Substitutions in a nanobody directed at a Bradyrhizobium DUF309 protein

The target was a DUF309 domain-containing protein from Bradyrhizobium, possibly a single domain of it: MEGLRGPLPHLRYGLALNDRGYFWESQEVLEAVWAAAPQGGRERILLRACIQIANANLRLRMQKAHSAARLFGDALGELRSLTSRKAAPAGDGFVESFPIPALTALLQAKLGRPQLSKADWIAISAIVRS

The starting binder was a 124-residue nanobody, numbered sequentially along its chain: QVQLQESGGGLVQAGGSLRLSCTVSGRIFSRGVVGWFRQAAGKGREFVAAMSIGLGRTYHTDSVKGRFTISKDSAKNTMYLQMNSLKPEDTAVYYCAHALSVLDITKPEEYENWGQGTQVTVSS

The site lay on the target's helices. All structures and binding effects described here were predicted by computation, and none was measured. Initially, binder CDR1 residues Arg31 and Val33 rested on target Trp24. In CDR2, Ser52 and the Leu55 backbone hydrogen-bonded to target Glu28, while Arg57 and Tyr59 engaged target Glu31. In CDR3, Leu100, Val102 and Leu103 supplied nonpolar packing, and Asp104 and Glu112 formed salt bridges with target Arg48 and Arg59, respectively. Each trial made several binder substitutions in the current lead, the best design up to that point, and was judged against it.

The first trial combined p.Ile28Phe, p.Arg31Ile and p.Glu110Lys and was predicted to improve binding. Binder Ile28 had only grazed target Met62, whereas the larger Phe packed against it. Binder Ile31 kept the contact with target Trp24 and added target Leu58, while position 110 made no lasting contact in either form. Better cover of a hydrophobic patch was a plausible cause, although no substitution was isolated. All three were carried forward in the current lead.

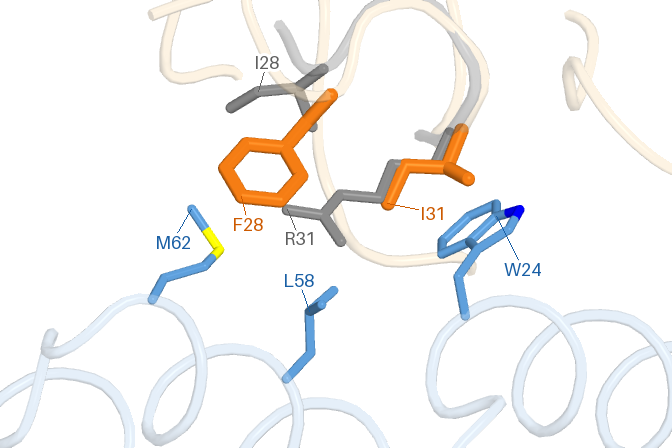
Binder p.Arg31Ile and p.Ile28Phe beside target Trp24, Leu58 and Met62, with old side chains gray, new ones orange and target residues blue. Only one of the repeated predictions is pictured each time, with dashes for its possible hydrogen bonds; only those that persist from model to model count as bonds in the text.

The pairing of p.Gly32Gln with p.Tyr59Lys was strongly disfavored by the calculation, which found no reliable binding geometry. Binder Gly32 had lain at the edge of target Trp24, where a side chain may not have fitted, and binder Tyr59 had hydrogen-bonded to target Glu31. The lead was unchanged.

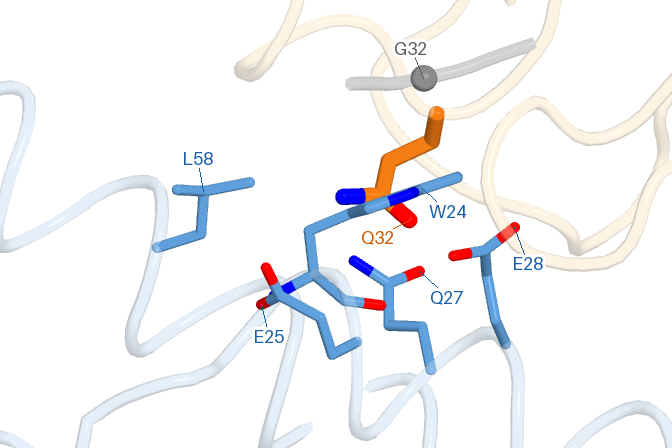
Binder p.Gly32Gln, overlaid on the earlier pose, near target Trp24, Gln27 and Glu28.

Together, p.Gly32Glu, p.Val102Leu and p.Leu103Tyr were predicted to destabilize the complex severely, leaving its structure uncertain. Binder Val102 had nestled among target Trp24, Gln27, Glu28, Glu31 and Ile51, and binder Leu103 against target Arg48, Ile51 and Gln52. Enlarging both, as well as Gly32, probably crowded a close fit.

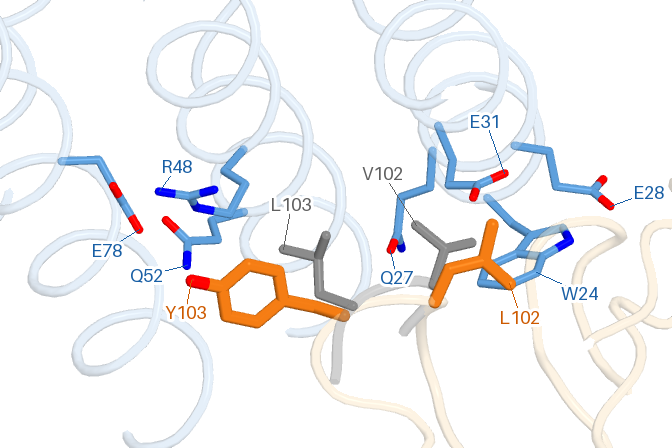
Binder p.Val102Leu and p.Leu103Tyr, overlaid on the earlier pose, near target Trp24, Glu31, Arg48 and Gln52.

With p.Arg57Phe and p.Leu100Trp, predicted binding was essentially unchanged. Binder position 57 exchanged its salt bridge to target Glu31 for packing on target Ala32. Like Leu, binder Trp100 covered target Leu58, Arg59 and Met62, and its backbone still bonded to target Gln27, though no longer to target Asn55. The patch evidently accepted a large ring, but neither substitution was retained.

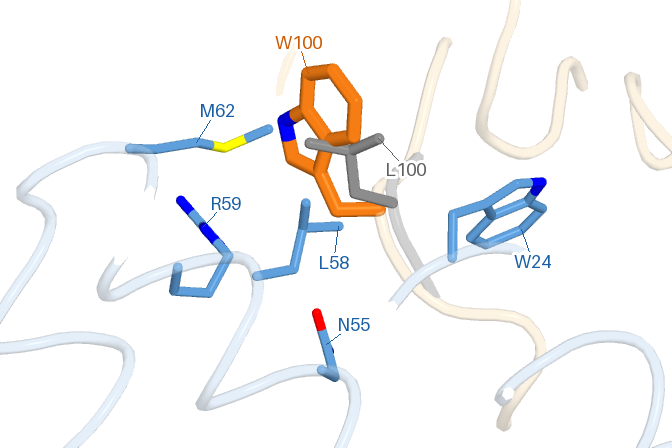
Binder p.Leu100Trp beside target Asn55, Leu58, Arg59 and Met62.

A trial of p.Leu100Ser and p.Lys110Trp was predicted to impair binding greatly, and no dependable complex emerged. Since binder Lys110 had made no steady contact, the likelier cause was at position 100, where a small, polar Ser could not replace Leu against target Leu58 and Met62.

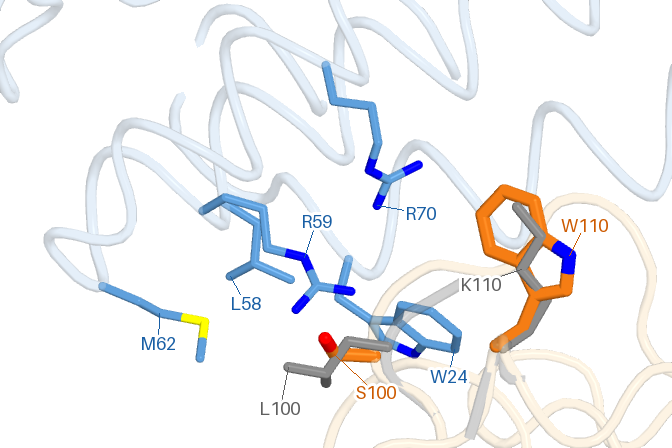
Binder p.Leu100Ser and p.Lys110Trp, overlaid on the earlier pose, with target Leu58, Arg59, Met62 and Arg70.

Introducing p.Gly56Pro and p.Leu100Gly was heavily disfavored by the calculation, and the binder's placement became uncertain. Gly removed the side chain that had covered target Leu58 and Met62. Pro may also have strained CDR2, where binder Gly56 had brushed target Glu28.

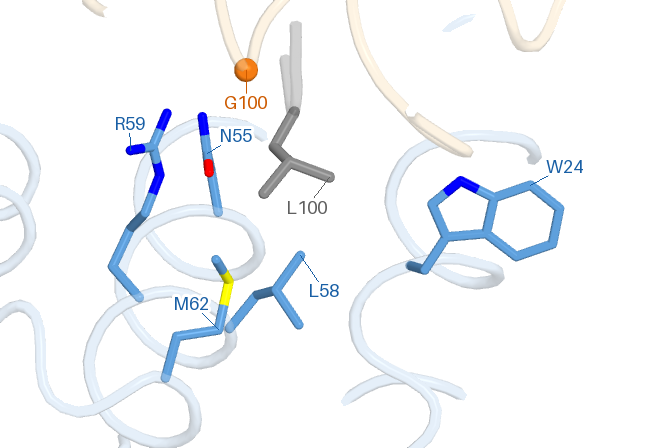
Binder p.Leu100Gly beside target Leu58, Arg59 and Met62.

The combination of p.Phe28Leu, p.Arg57Tyr and p.Leu100Asn was predicted to destabilize the complex markedly and gave no credible pose. It shrank the binder residue on target Met62, removed the charge paired with target Glu31 and made position 100 polar. Because an aromatic at 57 had been tolerated, weaker cover of the hydrophobic patch seemed the better explanation.

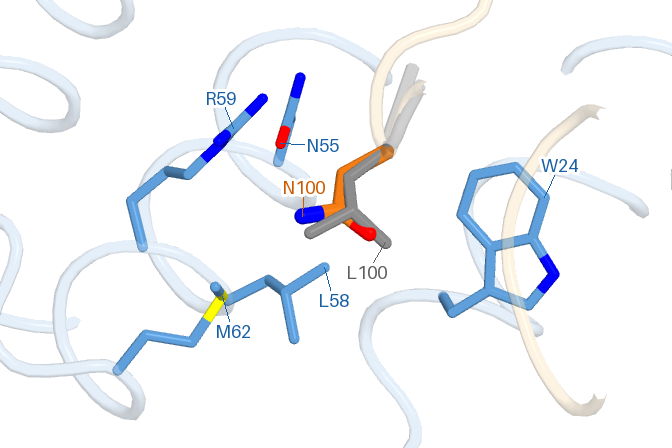
Binder p.Leu100Asn, overlaid on the earlier pose, near target Asn55, Leu58 and Met62.

For p.Gly32Ser, p.Leu55Ser and p.Leu103His, the prediction was greatly impaired binding, without a well-defined interface. Binder Leu55 had packed on target Glu28, and binder Leu103 on target Ile51 and its neighbors. Polar replacements presumably served these contacts poorly, and even Ser may have been too large at binder position 32.

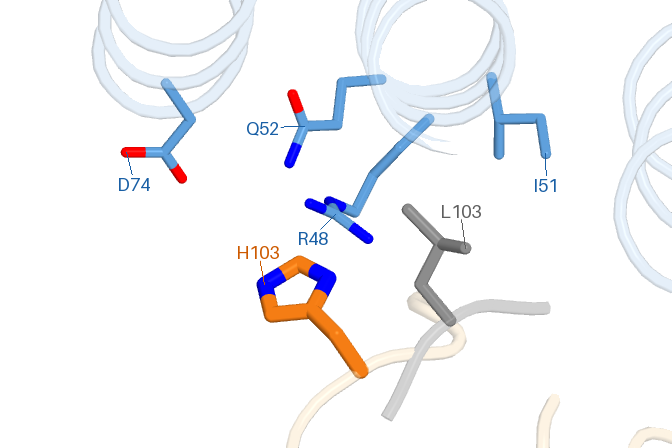
Binder p.Leu103His beside target Arg48, Ile51 and Gln52.

The substitutions p.Ile31Met and p.Tyr59Trp were about neutral in the calculation. Binder Met31, also hydrophobic, reproduced the packing of Ile on target Trp24 and Leu58. Binder Trp59 lost the hydrogen bond to target Glu31 and scarcely reached it, suggesting that this bond was dispensable. The current lead stood.

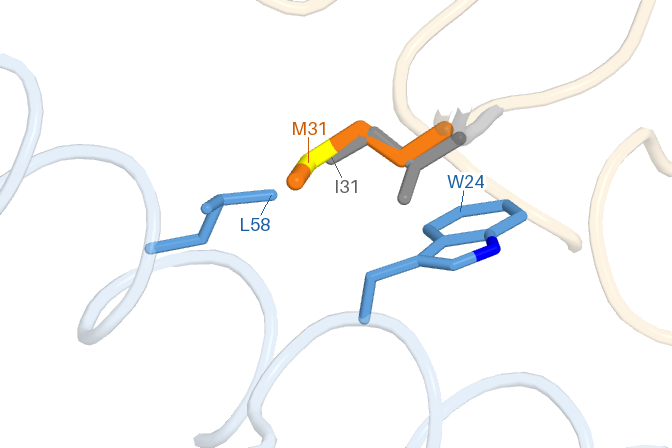
Binder p.Ile31Met beside target Trp24 and Leu58.

Combining p.Ile31Val with p.Lys110Asp was predicted to impair binding severely, and the binder could not be placed reliably. Val may have been too short to span target Trp24 and Leu58 as Ile and Met had, while the charge reversal fell at a binder position without steady contact. The contacts did not readily explain so large a loss.

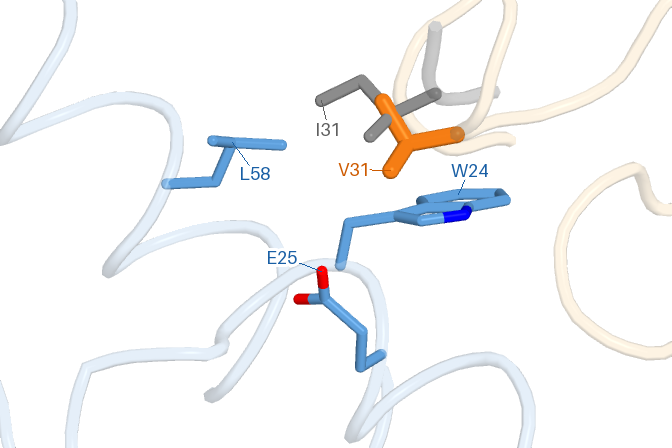
Binder p.Ile31Val, overlaid on the earlier pose, near target Trp24, Glu25 and Leu58.

The set p.Arg57Met, p.Ser101Met and p.Glu112Gln was strongly disfavored by the calculation and yielded no trustworthy structure. It removed the binder charges that had paired with target Glu31 and Arg59. It also lengthened binder Ser101, which had lightly touched target Trp24, Gln27 and Asn55, so crowding may have compounded the loss of salt bridges.

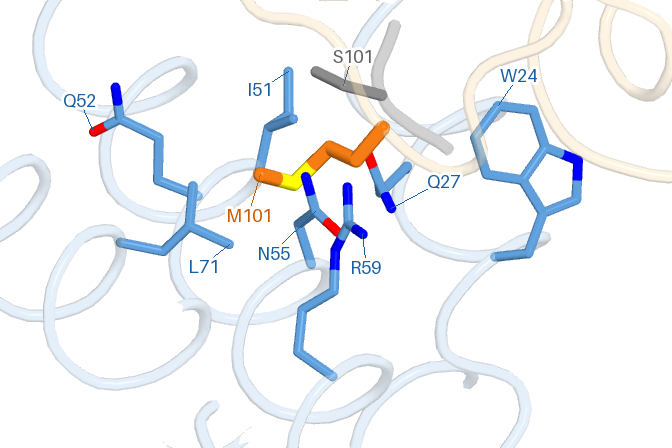
Binder p.Ser101Met, overlaid on the earlier pose, near target Trp24, Gln27, Gln52 and Asn55.

When p.Gly32Arg, p.Ile53Val and p.Gly54Leu were introduced, the complex was predicted to be greatly destabilized, with no settled arrangement. Binder Ile53 had only skimmed target Glu28, but the binder Gly54 backbone had hydrogen-bonded to it. Bulky replacements for both glycines probably prevented the loops from approaching target Trp24 and Glu28.

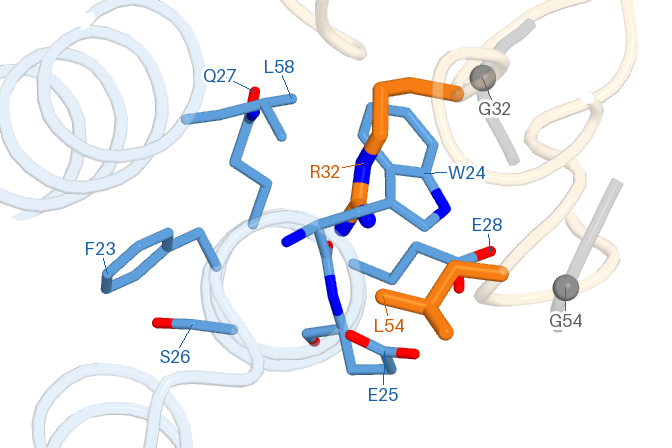
Binder p.Gly32Arg and p.Gly54Leu, overlaid on the earlier pose, near target Trp24, Glu25 and Glu28.

A variant carrying p.Phe28Ile, p.Leu55Ser and p.Glu112His was predicted to impair binding substantially. Binder Ile28 lost hold of target Met62, Ser55 kept its backbone bond to target Glu28 without the packing, and His112 merely grazed target Arg59 in place of a salt bridge. Elsewhere, binder Ile31 left target Leu58, Leu100 left target Arg59, and Val102 lost its backbone bond to target Gln27. The interface appeared to have loosened broadly.

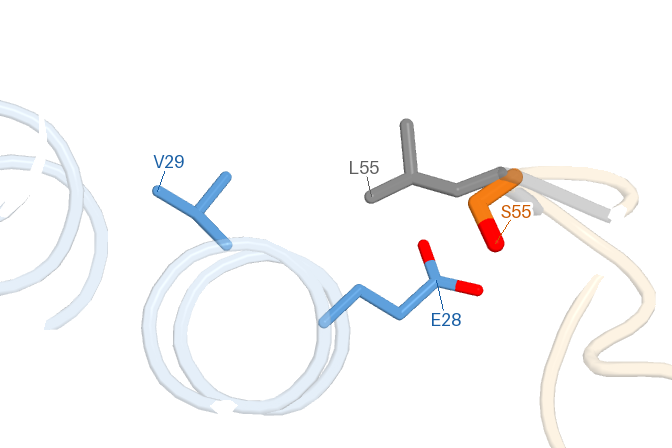
Binder p.Leu55Ser beside target Glu28 and Val29.

The pair p.Gly54Asp and p.Gly56Glu was sharply disfavored by the calculation, which produced no convincing complex. Both binder glycines had lain by target Glu28, with Gly54 bonding through its backbone. The new carboxylates were probably repelled by this acidic surface and may also have distorted the CDR2 turn.

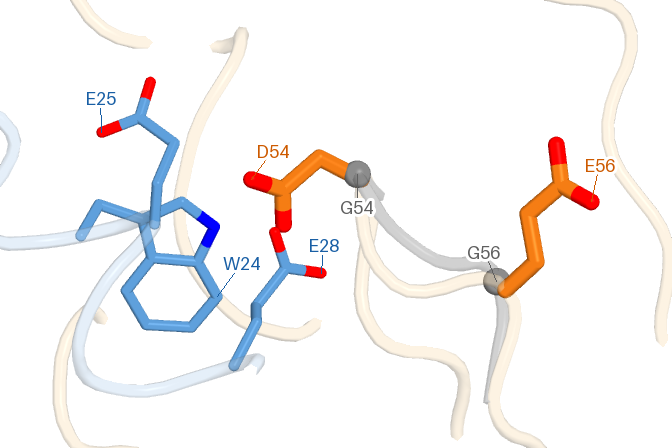
Binder p.Gly54Asp and p.Gly56Glu, overlaid on the earlier pose, near target Glu25 and Glu28.

With p.Ser101Tyr and p.Leu103Asn, a large destabilization was predicted, and the binding mode was unresolved. Tyr put a ring where the small binder Ser101 had sat beside target Gln27 and Asn55. Asn removed the hydrophobic side chain facing target Ile51. Either could have unseated CDR3.

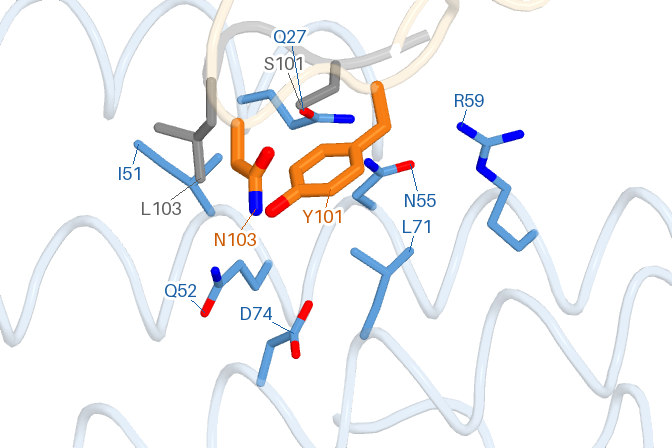
Binder p.Ser101Tyr and p.Leu103Asn, overlaid on the earlier pose, near target Gln27, Ile51, Gln52 and Asn55.

The triple substitution p.Leu55Phe, p.Ser101Phe and p.Val102Phe was predicted to impair binding greatly. Binder Phe55 kept its contacts with target Glu28 and added target Val29, and Phe101 packed on target Gln52 and Asn55. However, binder Phe102 lost target Ile51 and the backbone bond to target Gln27. Binder Leu103 exchanged target Gln52 for Trp34, and binder Arg57 gained target Ala32. The new packing apparently failed to compensate for a disturbed CDR3 fit.

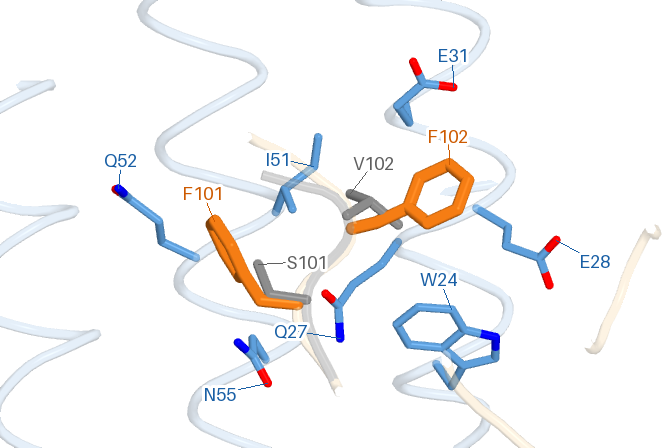
Binder p.Val102Phe and p.Ser101Phe among target Trp24, Gln27, Ile51, Gln52 and Asn55.

A design with p.Gly32Glu, p.Leu55Trp and p.Leu103Phe was strongly disfavored by the calculation and had no reliable orientation. It enlarged binder residues that had faced target Trp24, Glu28 and Ile51, respectively. Crowding was plausible, but every variant replacing binder Gly32 had fared badly, so the rings could not be blamed specifically.

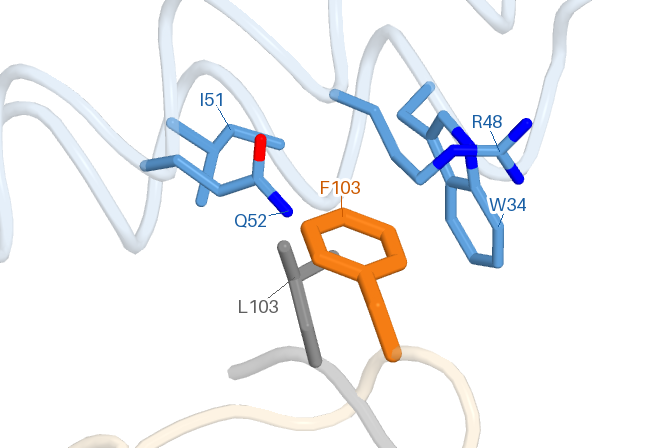
Binder p.Leu103Phe beside target Trp34, Arg48, Ile51 and Gln52.

The substitutions p.Tyr59Arg and p.Leu100Phe were predicted to stabilize the complex. Binder Arg59 gave up the hydrogen bond to target Glu31 and made no steady contact. Binder Phe100 kept the backbone bond to target Gln27 and the packing on target Leu58 and Met62, but lost the bond to target Asn55 and the packing on target Arg59. These contacts did not explain the gain, although Phe may have fitted the patch better or Arg complemented the nearby target acids. Both substitutions were carried forward.

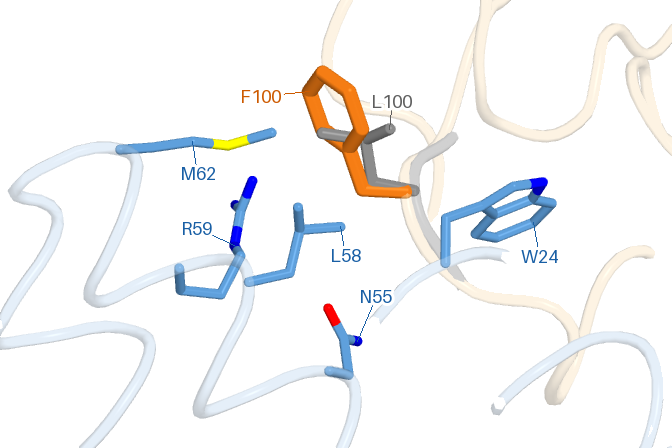
Binder p.Leu100Phe beside target Asn55, Leu58, Arg59 and Met62.

That variant was the best overall, with a confidently modelled interface and much better predicted binding than the starting nanobody. It carried p.Ile28Phe, p.Arg31Ile, p.Tyr59Arg, p.Leu100Phe and p.Glu110Lys: QVQLQESGGGLVQAGGSLRLSCTVSGRFFSIGVVGWFRQAAGKGREFVAAMSIGLGRTRHTDSVKGRFTISKDSAKNTMYLQMNSLKPEDTAVYYCAHAFSVLDITKPEKYENWGQGTQVTVSS

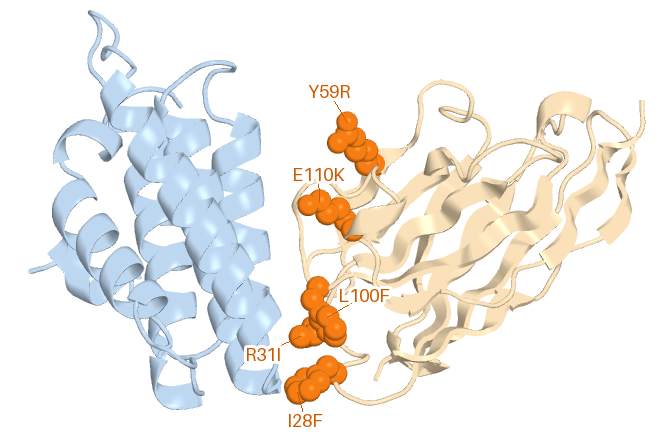
The whole final complex, with the target pale blue, the binder pale orange and side chains differing from the start as orange spheres.

Although no substitution was tested alone, the predictions favored hydrophobic cover of target Trp24, Leu58 and Met62, supplied by binder Phe28, Ile or Met at 31, Val33 and a large nonpolar residue at 100, with Phe in the best design. They favored a compact CDR3 center, with Ser101, Val102 and Leu103 retained and the latter two against target Ile51. At target Glu28, they favored binder Ser52, Leu55 and an intact glycine-rich turn. Salt bridges from binder Asp104 and Glu112 to target Arg48 and Arg59 completed the interface, while binder Arg57 and especially Tyr59, both facing target Glu31, appeared replaceable. On these predictions, the features to avoid were any side chain at binder position 32, small or polar residues at 100, added bulk at 101 to 103, polar residues at 55 or 103, and acidic groups near target Glu28.